# Reshaping a nanobody against a bacterial SnoaL-like protein

The nanobody covers a compact patch on its target, a bacterial SnoaL-like domain-containing protein. The patch takes in the amino terminus, one face of the first helix, part of a neighbouring helix, and a loop running into a strand. No experimental measurements enter here: all structures and binding effects are computational predictions.

Target sequence: MEAVNKQLLRHVYGEISKGNVQPLLDSLADDVEWTIIGSTALSGTSRGKQEVIDKLLKPIRARLADGPIVFQPERFIAEGEYVVMQAKGRATALSGKPYNNTYCIVCRIVDGKVKEMIDYVDTELITTALGA

Starting nanobody: QVQLQESGGGLVQAGGSLRLSCAASGRTSSIFKMGWFRQAPGKEREFVATVFDGFDIAVYADFVKGRFTLSRDNAKNMVYLQMNSLKPEDTAVYYCGASKSPAGYRKPSDYNYWGQGTQVTVSS

Structure prediction before any mutation:
Amino acid sequence: MEAVNKQLLRHVYGEISKGNVQPLLDSLADDVEWTIIGSTALSGTSRGKQEVIDKLLKPIRARLADGPIVFQPERFIAEGEYVVMQAKGRATALSGKPYNNTYCIVCRIVDGKVKEMIDYVDTELITTALGA
Amino acid sequence: QVQLQESGGGLVQAGGSLRLSCAASGRTSSIFKMGWFRQAPGKEREFVATVFDGFDIAVYADFVKGRFTLSRDNAKNMVYLQMNSLKPEDTAVYYCGASKSPAGYRKPSDYNYWGQGTQVTVSS
Repeated sequence: MEAVNKQLLRHVYGEISKGNVQPLLDSLADDVEWTIIGSTALSGTSRGKQEVIDKLLKPIRARLADGPIVFQPERFIAEGEYVVMQAKGRATALSGKPYNNTYCIVCRIVDGKVKEMIDYVDTELITTALGA
Repeated sequence: QVQLQESGGGLVQAGGSLRLSCAASGRTSSIFKMGWFRQAPGKEREFVATVFDGFDIAVYADFVKGRFTLSRDNAKNMVYLQMNSLKPEDTAVYYCGASKSPAGYRKPSDYNYWGQGTQVTVSS
């Protein structure tokens, strides 16, 4: 199952990079918890699909000028229910500044659904590029 | 889109065996998973087993307990469910399901395409 779980994340982030968030939404458990680390305006834990949409996905998309964040996965590590993806992102903020964050995303997958997700990212870049 | 056709159902005595087949046709190249569900009278459709495209991995419901084996043709057009040591409790309509999504596998809502079903009846 570890290999199948890696493929789930690879597919989800590949589709996000094309502007298609539906595979991500389909992958979330109803009781998902998604955390962005730090104390930025985007930081905190969203609980349940609707909160993820309203407090995480929409606010990020609203701060981007052009297309979606394009993710370039660099490494997948899996053990049991957990998959870790290291990736680079490319995007443009509303100001025209680059938003090219670095991601270490820790994900727990149960029965093919994402139960937990934690984004370890450059939080200073969130503030300086995507700030309010 | 994708059409699924089951075959191989029938009447068998307890302890017997049946092999179910599911043929996929249409736009099959993007199917991520194919599997079997069953529905007994008065019950909801329940998960039996699923295989994942490109992986040598099958997952089974707990009640299977090694009695059933799911296999897939490498051309990705056929899935087979070998059912051994059949019990009267296995009597149900067996449905083949498929999905292009890698998300989930245990619920009927995790699948987009369904066959018409094939009846399996196990007599005591």

Numbering is sequential along each chain, with no antibody scheme. Target residues are labelled as such, and all others are the binder's.

At the start, Phe32 in CDR1 lies against target Val4 and Gln7. In CDR2, Phe52, Phe55 and Val59 together cover target Met1, Ala3, Val4 and Gln7. CDR3 reaches across both helices to the loop, where Gly104 forms a backbone hydrogen bond with target Gly112. Each round modifies the reference, meaning the best design so far.

## Round 1: isoleucine in place of Val59, tyrosine in place of Pro102

This pair is classed as strongly affinity-reducing in the prediction. Val59 rests on target Met1, and Pro102 on target Leu8 and His11, whereas the variant cannot be placed reliably. Tyrosine may fit poorly where a compact, rigid proline sits, but the substitutions cannot be judged separately.

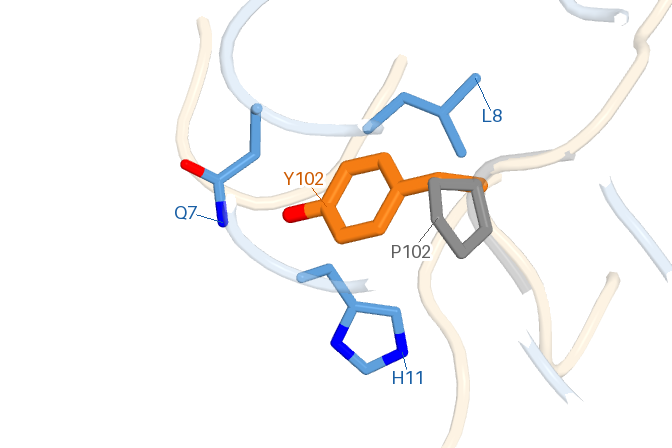
Tyrosine in place of Pro102, with the old side chain gray, the new one orange, and target Gln7, Leu8 and His11 blue. Throughout, dashed lines are the polar contacts of just the one model drawn; the text follows the consensus of the predictions, so the two can differ.

## Round 2: arginine in place of Tyr105, serine in place of Arg106

The thing to know about this pair is that it greatly weakens the predicted interaction. Tyr105 touches target Met1 and hydrogen-bonds to target Asp111, which also forms a salt bridge with Arg106. The variant has no dependable binding mode. Serine cannot keep that bridge, and an arginine one position earlier may be no replacement.

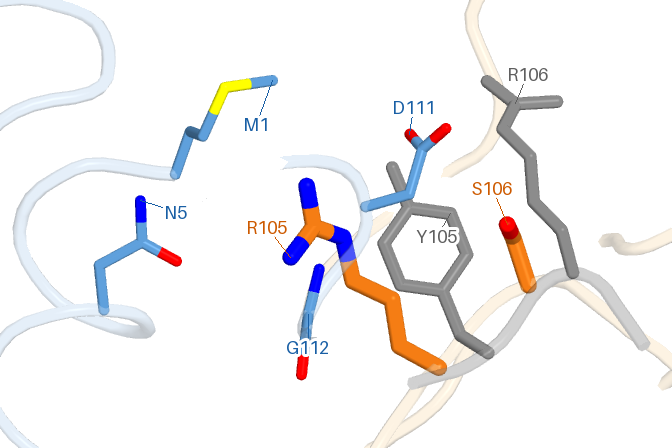
Arginine in place of Tyr105 and serine in place of Arg106, with target Met1, Asn5, Asp111 and Gly112.

## Round 3: valine in place of Ile57

Consider valine at this CDR2 position, which improves predicted binding. Isoleucine only grazes target Met1 and Val4, while valine settles against Met1. Being one carbon smaller, it plausibly seats better while staying hydrophobic and branched. Val57 is carried forward.

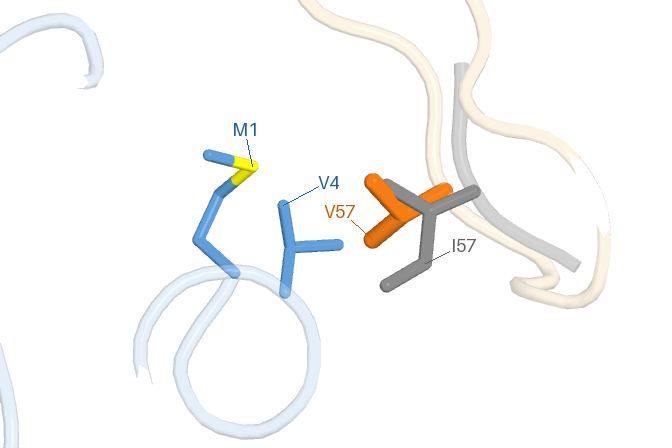
Valine in place of Ile57, with target Met1 and Val4.

## Round 4: tyrosine in place of Asp110

Once this tyrosine is introduced, the binder is predicted to hold the target far more loosely. Asp110 in CDR3 forms a salt bridge with target Lys113, and no convincing complex emerges for the variant. Neutral tyrosine cannot pair charges with lysine, which suggests that the acid matters here.

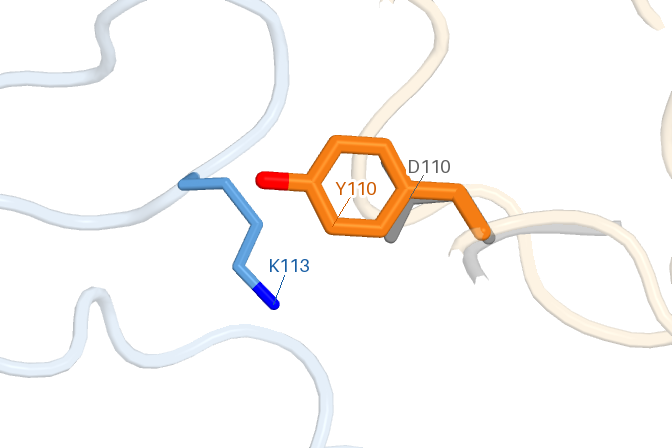
Tyrosine in place of Asp110, with target Lys113.

## Round 5: valine in place of Lys100, isoleucine in place of Tyr105

With both in place, the modelled binder appears to fall far below the reference. Lys100 has no persistent target contact, while Tyr105 now lies against target Asp111 and Gly112, hydrogen-bonding to the aspartate. The variant's position is uncertain, so the contacts cannot tell us which substitution is responsible.

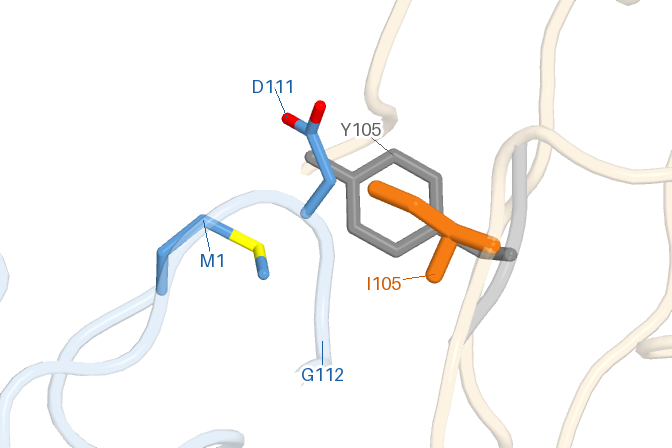
Isoleucine in place of Tyr105, laid onto the earlier design's pose, with target Met1, Asp111 and Gly112.

## Round 6: arginine in place of Gly54, valine in place of Phe55

The prediction classes this CDR2 pair as affinity-enhancing. Val55 covers target Ala3, Val4 and Gln7 as phenylalanine does, and Arg54 brushes target Gln7 where glycine has no lasting contact.

Elsewhere, Phe32 gains target His11, Val57 gains target Val4, and Pro102 gains target Gln7, while Phe52 leaves target Met1 and Ala103 leaves target Asp26. The binder seems to resettle along the first helix, though neither substitution can take sole credit. Both join the reference.

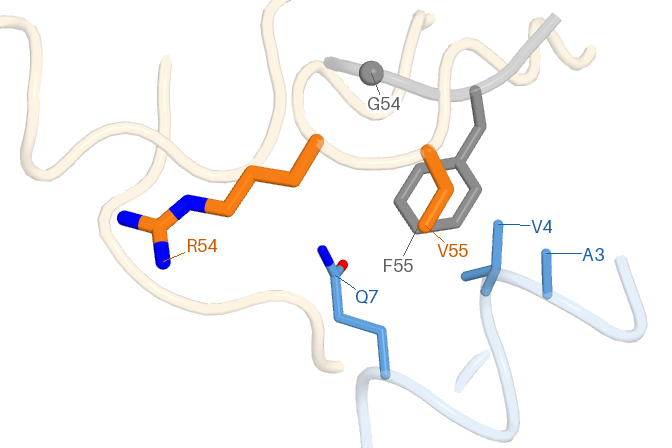
Valine in place of Phe55 and arginine in place of Gly54, with target Ala3, Val4 and Gln7.

## Round 7: glutamine in place of both Phe32 and Pro102

The point about these glutamines is that they sharply weaken the computed interaction. Both original rings lie on target Gln7 and His11, and Pro102 also reaches target Leu8. The variant finds no trustworthy placement. Flexible, polar amides are probably poor stand-ins for nonpolar rings here, although either change could dominate.

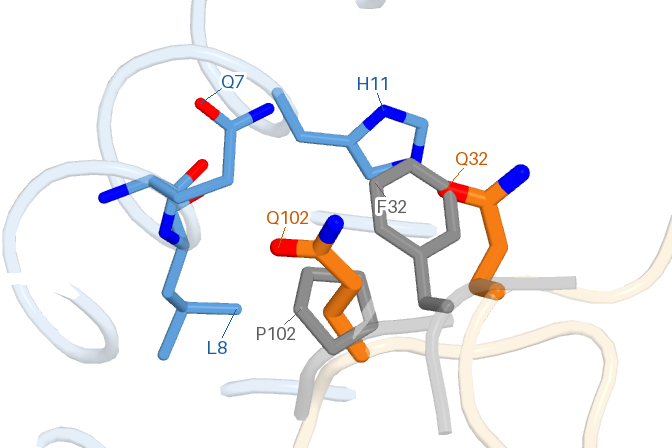
Glutamine in place of Pro102 and Phe32, with target Gln7, Leu8 and His11.

## Round 8: glutamine in place of Arg54, histidine in place of Tyr105

Take this combination, which makes predicted binding much worse. Arg54 skims target Gln7, and Tyr105 leans on and hydrogen-bonds to target Asp111. The substitutions remove a positive charge and introduce a smaller, more polar ring, but without a reliable complex the cause stays open.

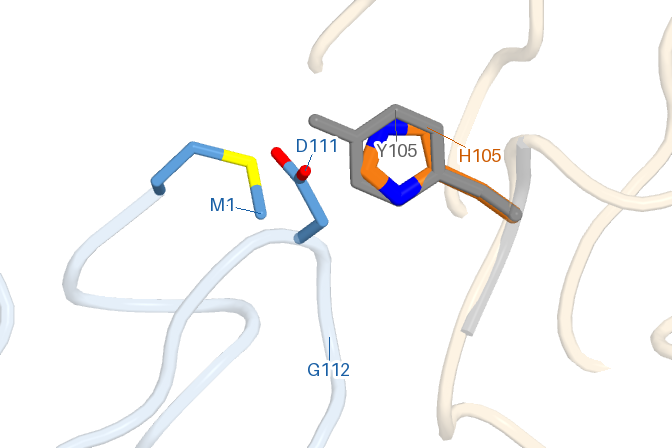
Histidine in place of Tyr105, laid onto the earlier design's pose, with target Met1, Asp111 and Gly112.

## Round 9: phenylalanine in place of Pro102, leucine in place of Ala103

Once these substitutions are made, the binder is expected to bind far more weakly. Pro102 fits against target Gln7, Leu8 and His11, and Ala103 against target Ser27. The variant has no well-defined placement, perhaps because this stretch of CDR3 lies too close to the helices for the added bulk.

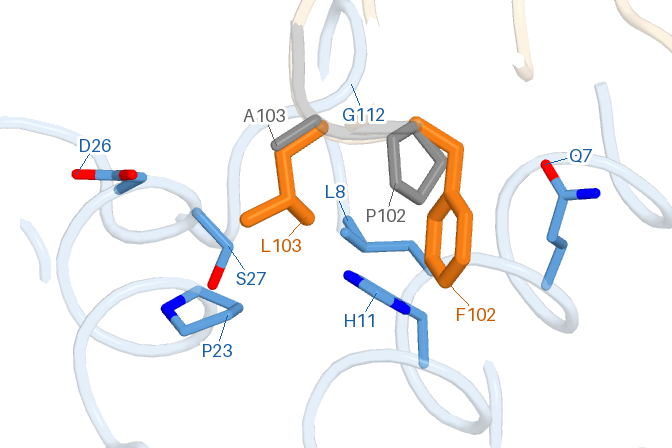
Phenylalanine in place of Pro102 and leucine in place of Ala103, laid onto the earlier design's pose, with target residues including Leu8, His11 and Ser27.

## Round 10: tyrosine in place of Phe32, isoleucine in place of Ala103

With this pair in place, the binder is predicted to trail the reference badly. Tyr32 keeps target Gln7 and His11 and adds a hydrogen bond to the histidine. Ile103 extends beyond target Ser27 to target Leu8, Pro23 and Asp26. These added contacts do not explain the loss, though crowding or the cost of burying a hydroxyl might.

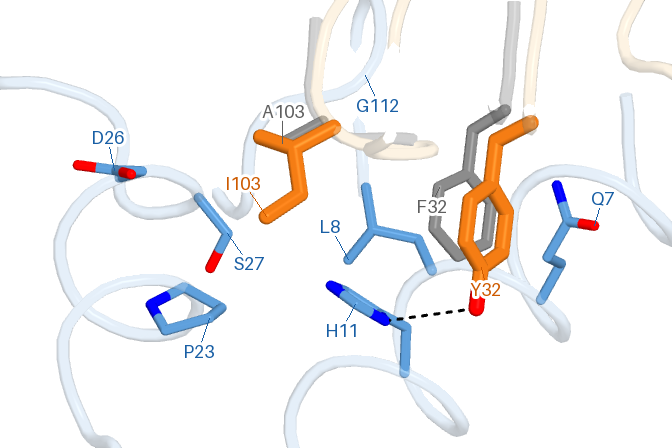
Isoleucine in place of Ala103 and tyrosine in place of Phe32, with target residues including Leu8, His11, Pro23, Asp26 and Ser27.

## Round 11: serine in place of Phe32, isoleucine in place of Phe52

This variant's computed classification is strongly affinity-reducing. Phe32 covers target Gln7 and His11, and Phe52 covers target Val4. With both rings gone, no credible arrangement is found, plausibly because too much packing surface against the first helix is lost.

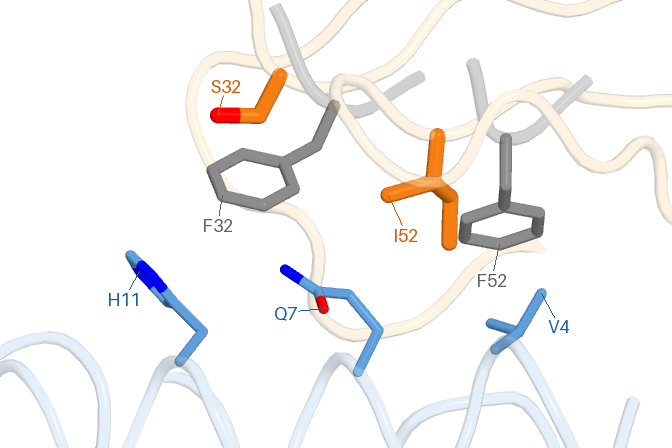
Isoleucine in place of Phe52 and serine in place of Phe32, with target Val4, Gln7 and His11.

## Round 12: glycine in place of Val55, phenylalanine in place of Val59

What matters about this pair is that it greatly weakens the modelled interaction. Gly55 gives up valine's hold on target Ala3, Val4 and Gln7. Phe59 meets target Met1 just as valine does, and Arg54 now rests on target Gln7. The lost packing at position 55 is the likelier cause, though it is not isolated.

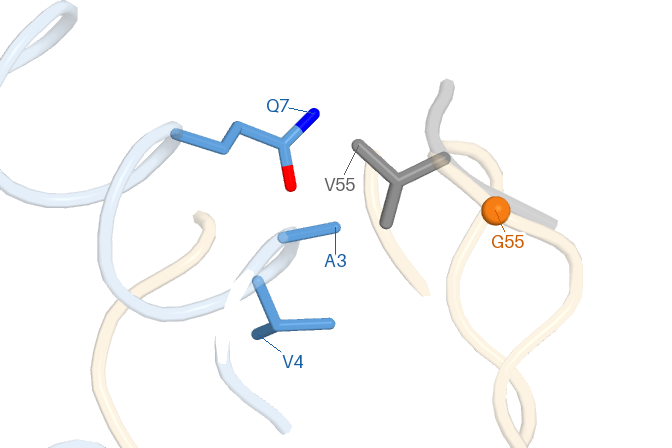
Glycine in place of Val55, with target Ala3, Val4 and Gln7.

## Round 13: phenylalanine in place of Val57, tryptophan in place of Pro102

Consider these larger aromatics, which worsen predicted binding markedly. Phe57 adds target Met1 to its contact with target Val4, and Trp102 adds target Val4 to target Gln7, Leu8 and His11. However, Phe32 loses target Gln7, and Val55 loses target Val4 and Gln7. The new bulk may be pushing its neighbours off the helix.

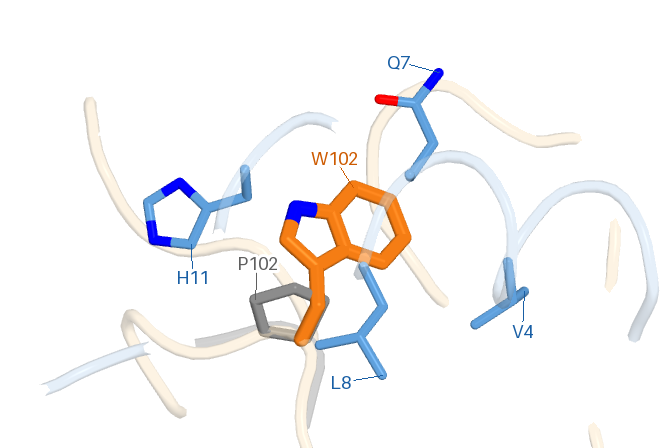
Tryptophan in place of Pro102, with target Val4, Gln7, Leu8 and His11.

## Round 14: leucine in place of Phe52

Once leucine occupies this position, predicted binding is far looser. Phe52 sits against target Val4, and the variant cannot be positioned with confidence. Since leucine is also hydrophobic, the ring's size or flat shape probably matters, either at the interface or in supporting the binder's loops.

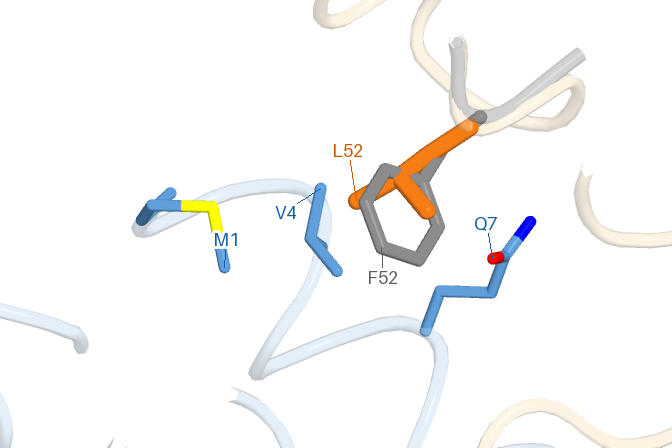
Leucine in place of Phe52, laid onto the earlier design's pose, with target Met1, Val4 and Gln7.

## Round 15: tyrosine in place of Arg54

With tyrosine here, the modelled binder appears much weaker than the reference. Tyr54 presses on target Gln7, which arginine only brushes, but Phe32, Val55 and Pro102 all lose that glutamine. A closer contact at the edge seems to come at the expense of central packing.

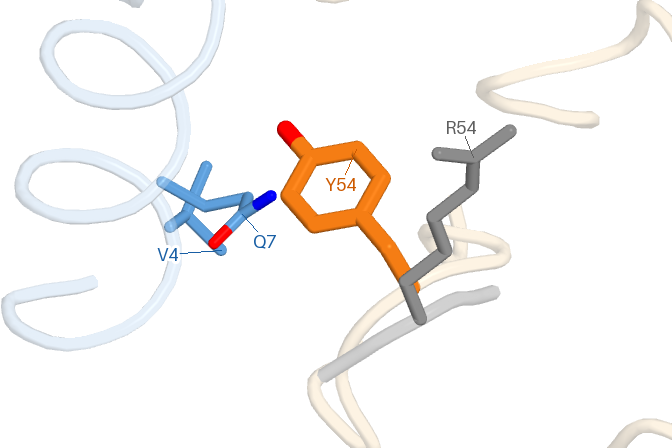
Tyrosine in place of Arg54, with target Val4 and Gln7.

## Round 16: serine in place of Arg54

This substitution is predicted to be strongly affinity-reducing. The variant has no reliable pose, which arginine's faint contact with target Gln7 does not explain. Its charge or its influence on the shape of CDR2 may contribute.

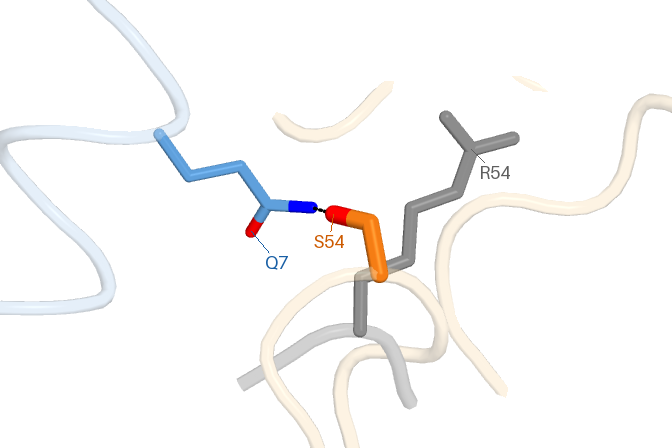
Serine in place of Arg54, with target Gln7.

## Round 17: leucine in place of Asp53, isoleucine in place of Tyr105

The thing to know about this pair is that it strengthens the predicted interaction. Position 53 in CDR2 makes no consistent target contact before or after. Ile105 gives up tyrosine's hydrogen bond to target Asp111 but stays against that residue and also reaches target Met1 and Gly112. Val59 leaves target Met1, and Arg106 loses its packing against target Asp111 while keeping the salt bridge.

The tyrosine hydrogen bond is thus dispensable in this setting. Isoleucine also appears in round 5, with a different partner and an earlier CDR2, so either difference could explain the opposite outcome. Both substitutions are kept, and neither can be credited alone.

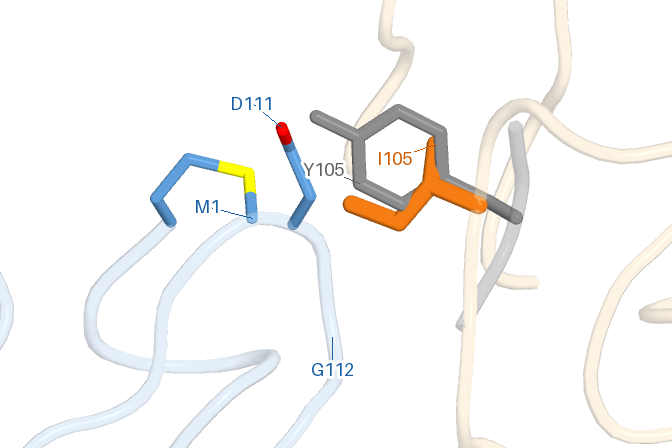
Isoleucine in place of Tyr105, with target Met1, Asp111 and Gly112.

## The resulting design

The best design comes from round 17 and carries Leu53, Arg54, Val55, Val57 and Ile105. It is predicted to bind far better than the start, with a confidently modelled interface.

Final nanobody: QVQLQESGGGLVQAGGSLRLSCAASGRTSSIFKMGWFRQAPGKEREFVATVFLRVDVAVYADFVKGRFTLSRDNAKNMVYLQMNSLKPEDTAVYYCGASKSPAGIRKPSDYNYWGQGTQVTVSS

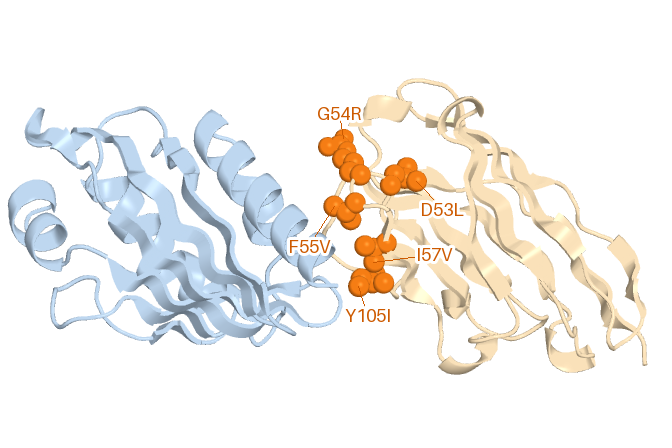
The whole final complex, with the target pale blue, the binder pale orange, and side chains that differ from the start as orange spheres.

## What this target wants from a binder

Along the target's first helix, the predictions favor closely fitted nonpolar side chains: phenylalanine at 32 over target Gln7 and His11, phenylalanine at 52 over target Val4, valines at 55 and 57, and proline at 102 against target Gln7, Leu8 and His11. A small alanine at 103 suits the neighbouring helix. Of these positions, only 52 and 57 are tested singly.

At the loop and strand, they favor complementary charges, with Arg106 facing target Asp111 and Asp110 facing target Lys113, alongside the backbone hydrogen bond from Gly104 to target Gly112. Position 105 can be aliphatic, at least in the company of Leu53. At 54, arginine is preferred to tyrosine or serine despite its light contact.

The predictions argue against removing the ring at 52 or the acid at 110 and, less directly, against bulk at 102 and 103, polar replacements at 32, or glycine at 55. Above all, they warn against enlarging a side chain just to touch more of the target, since its neighbours can lose their own packing.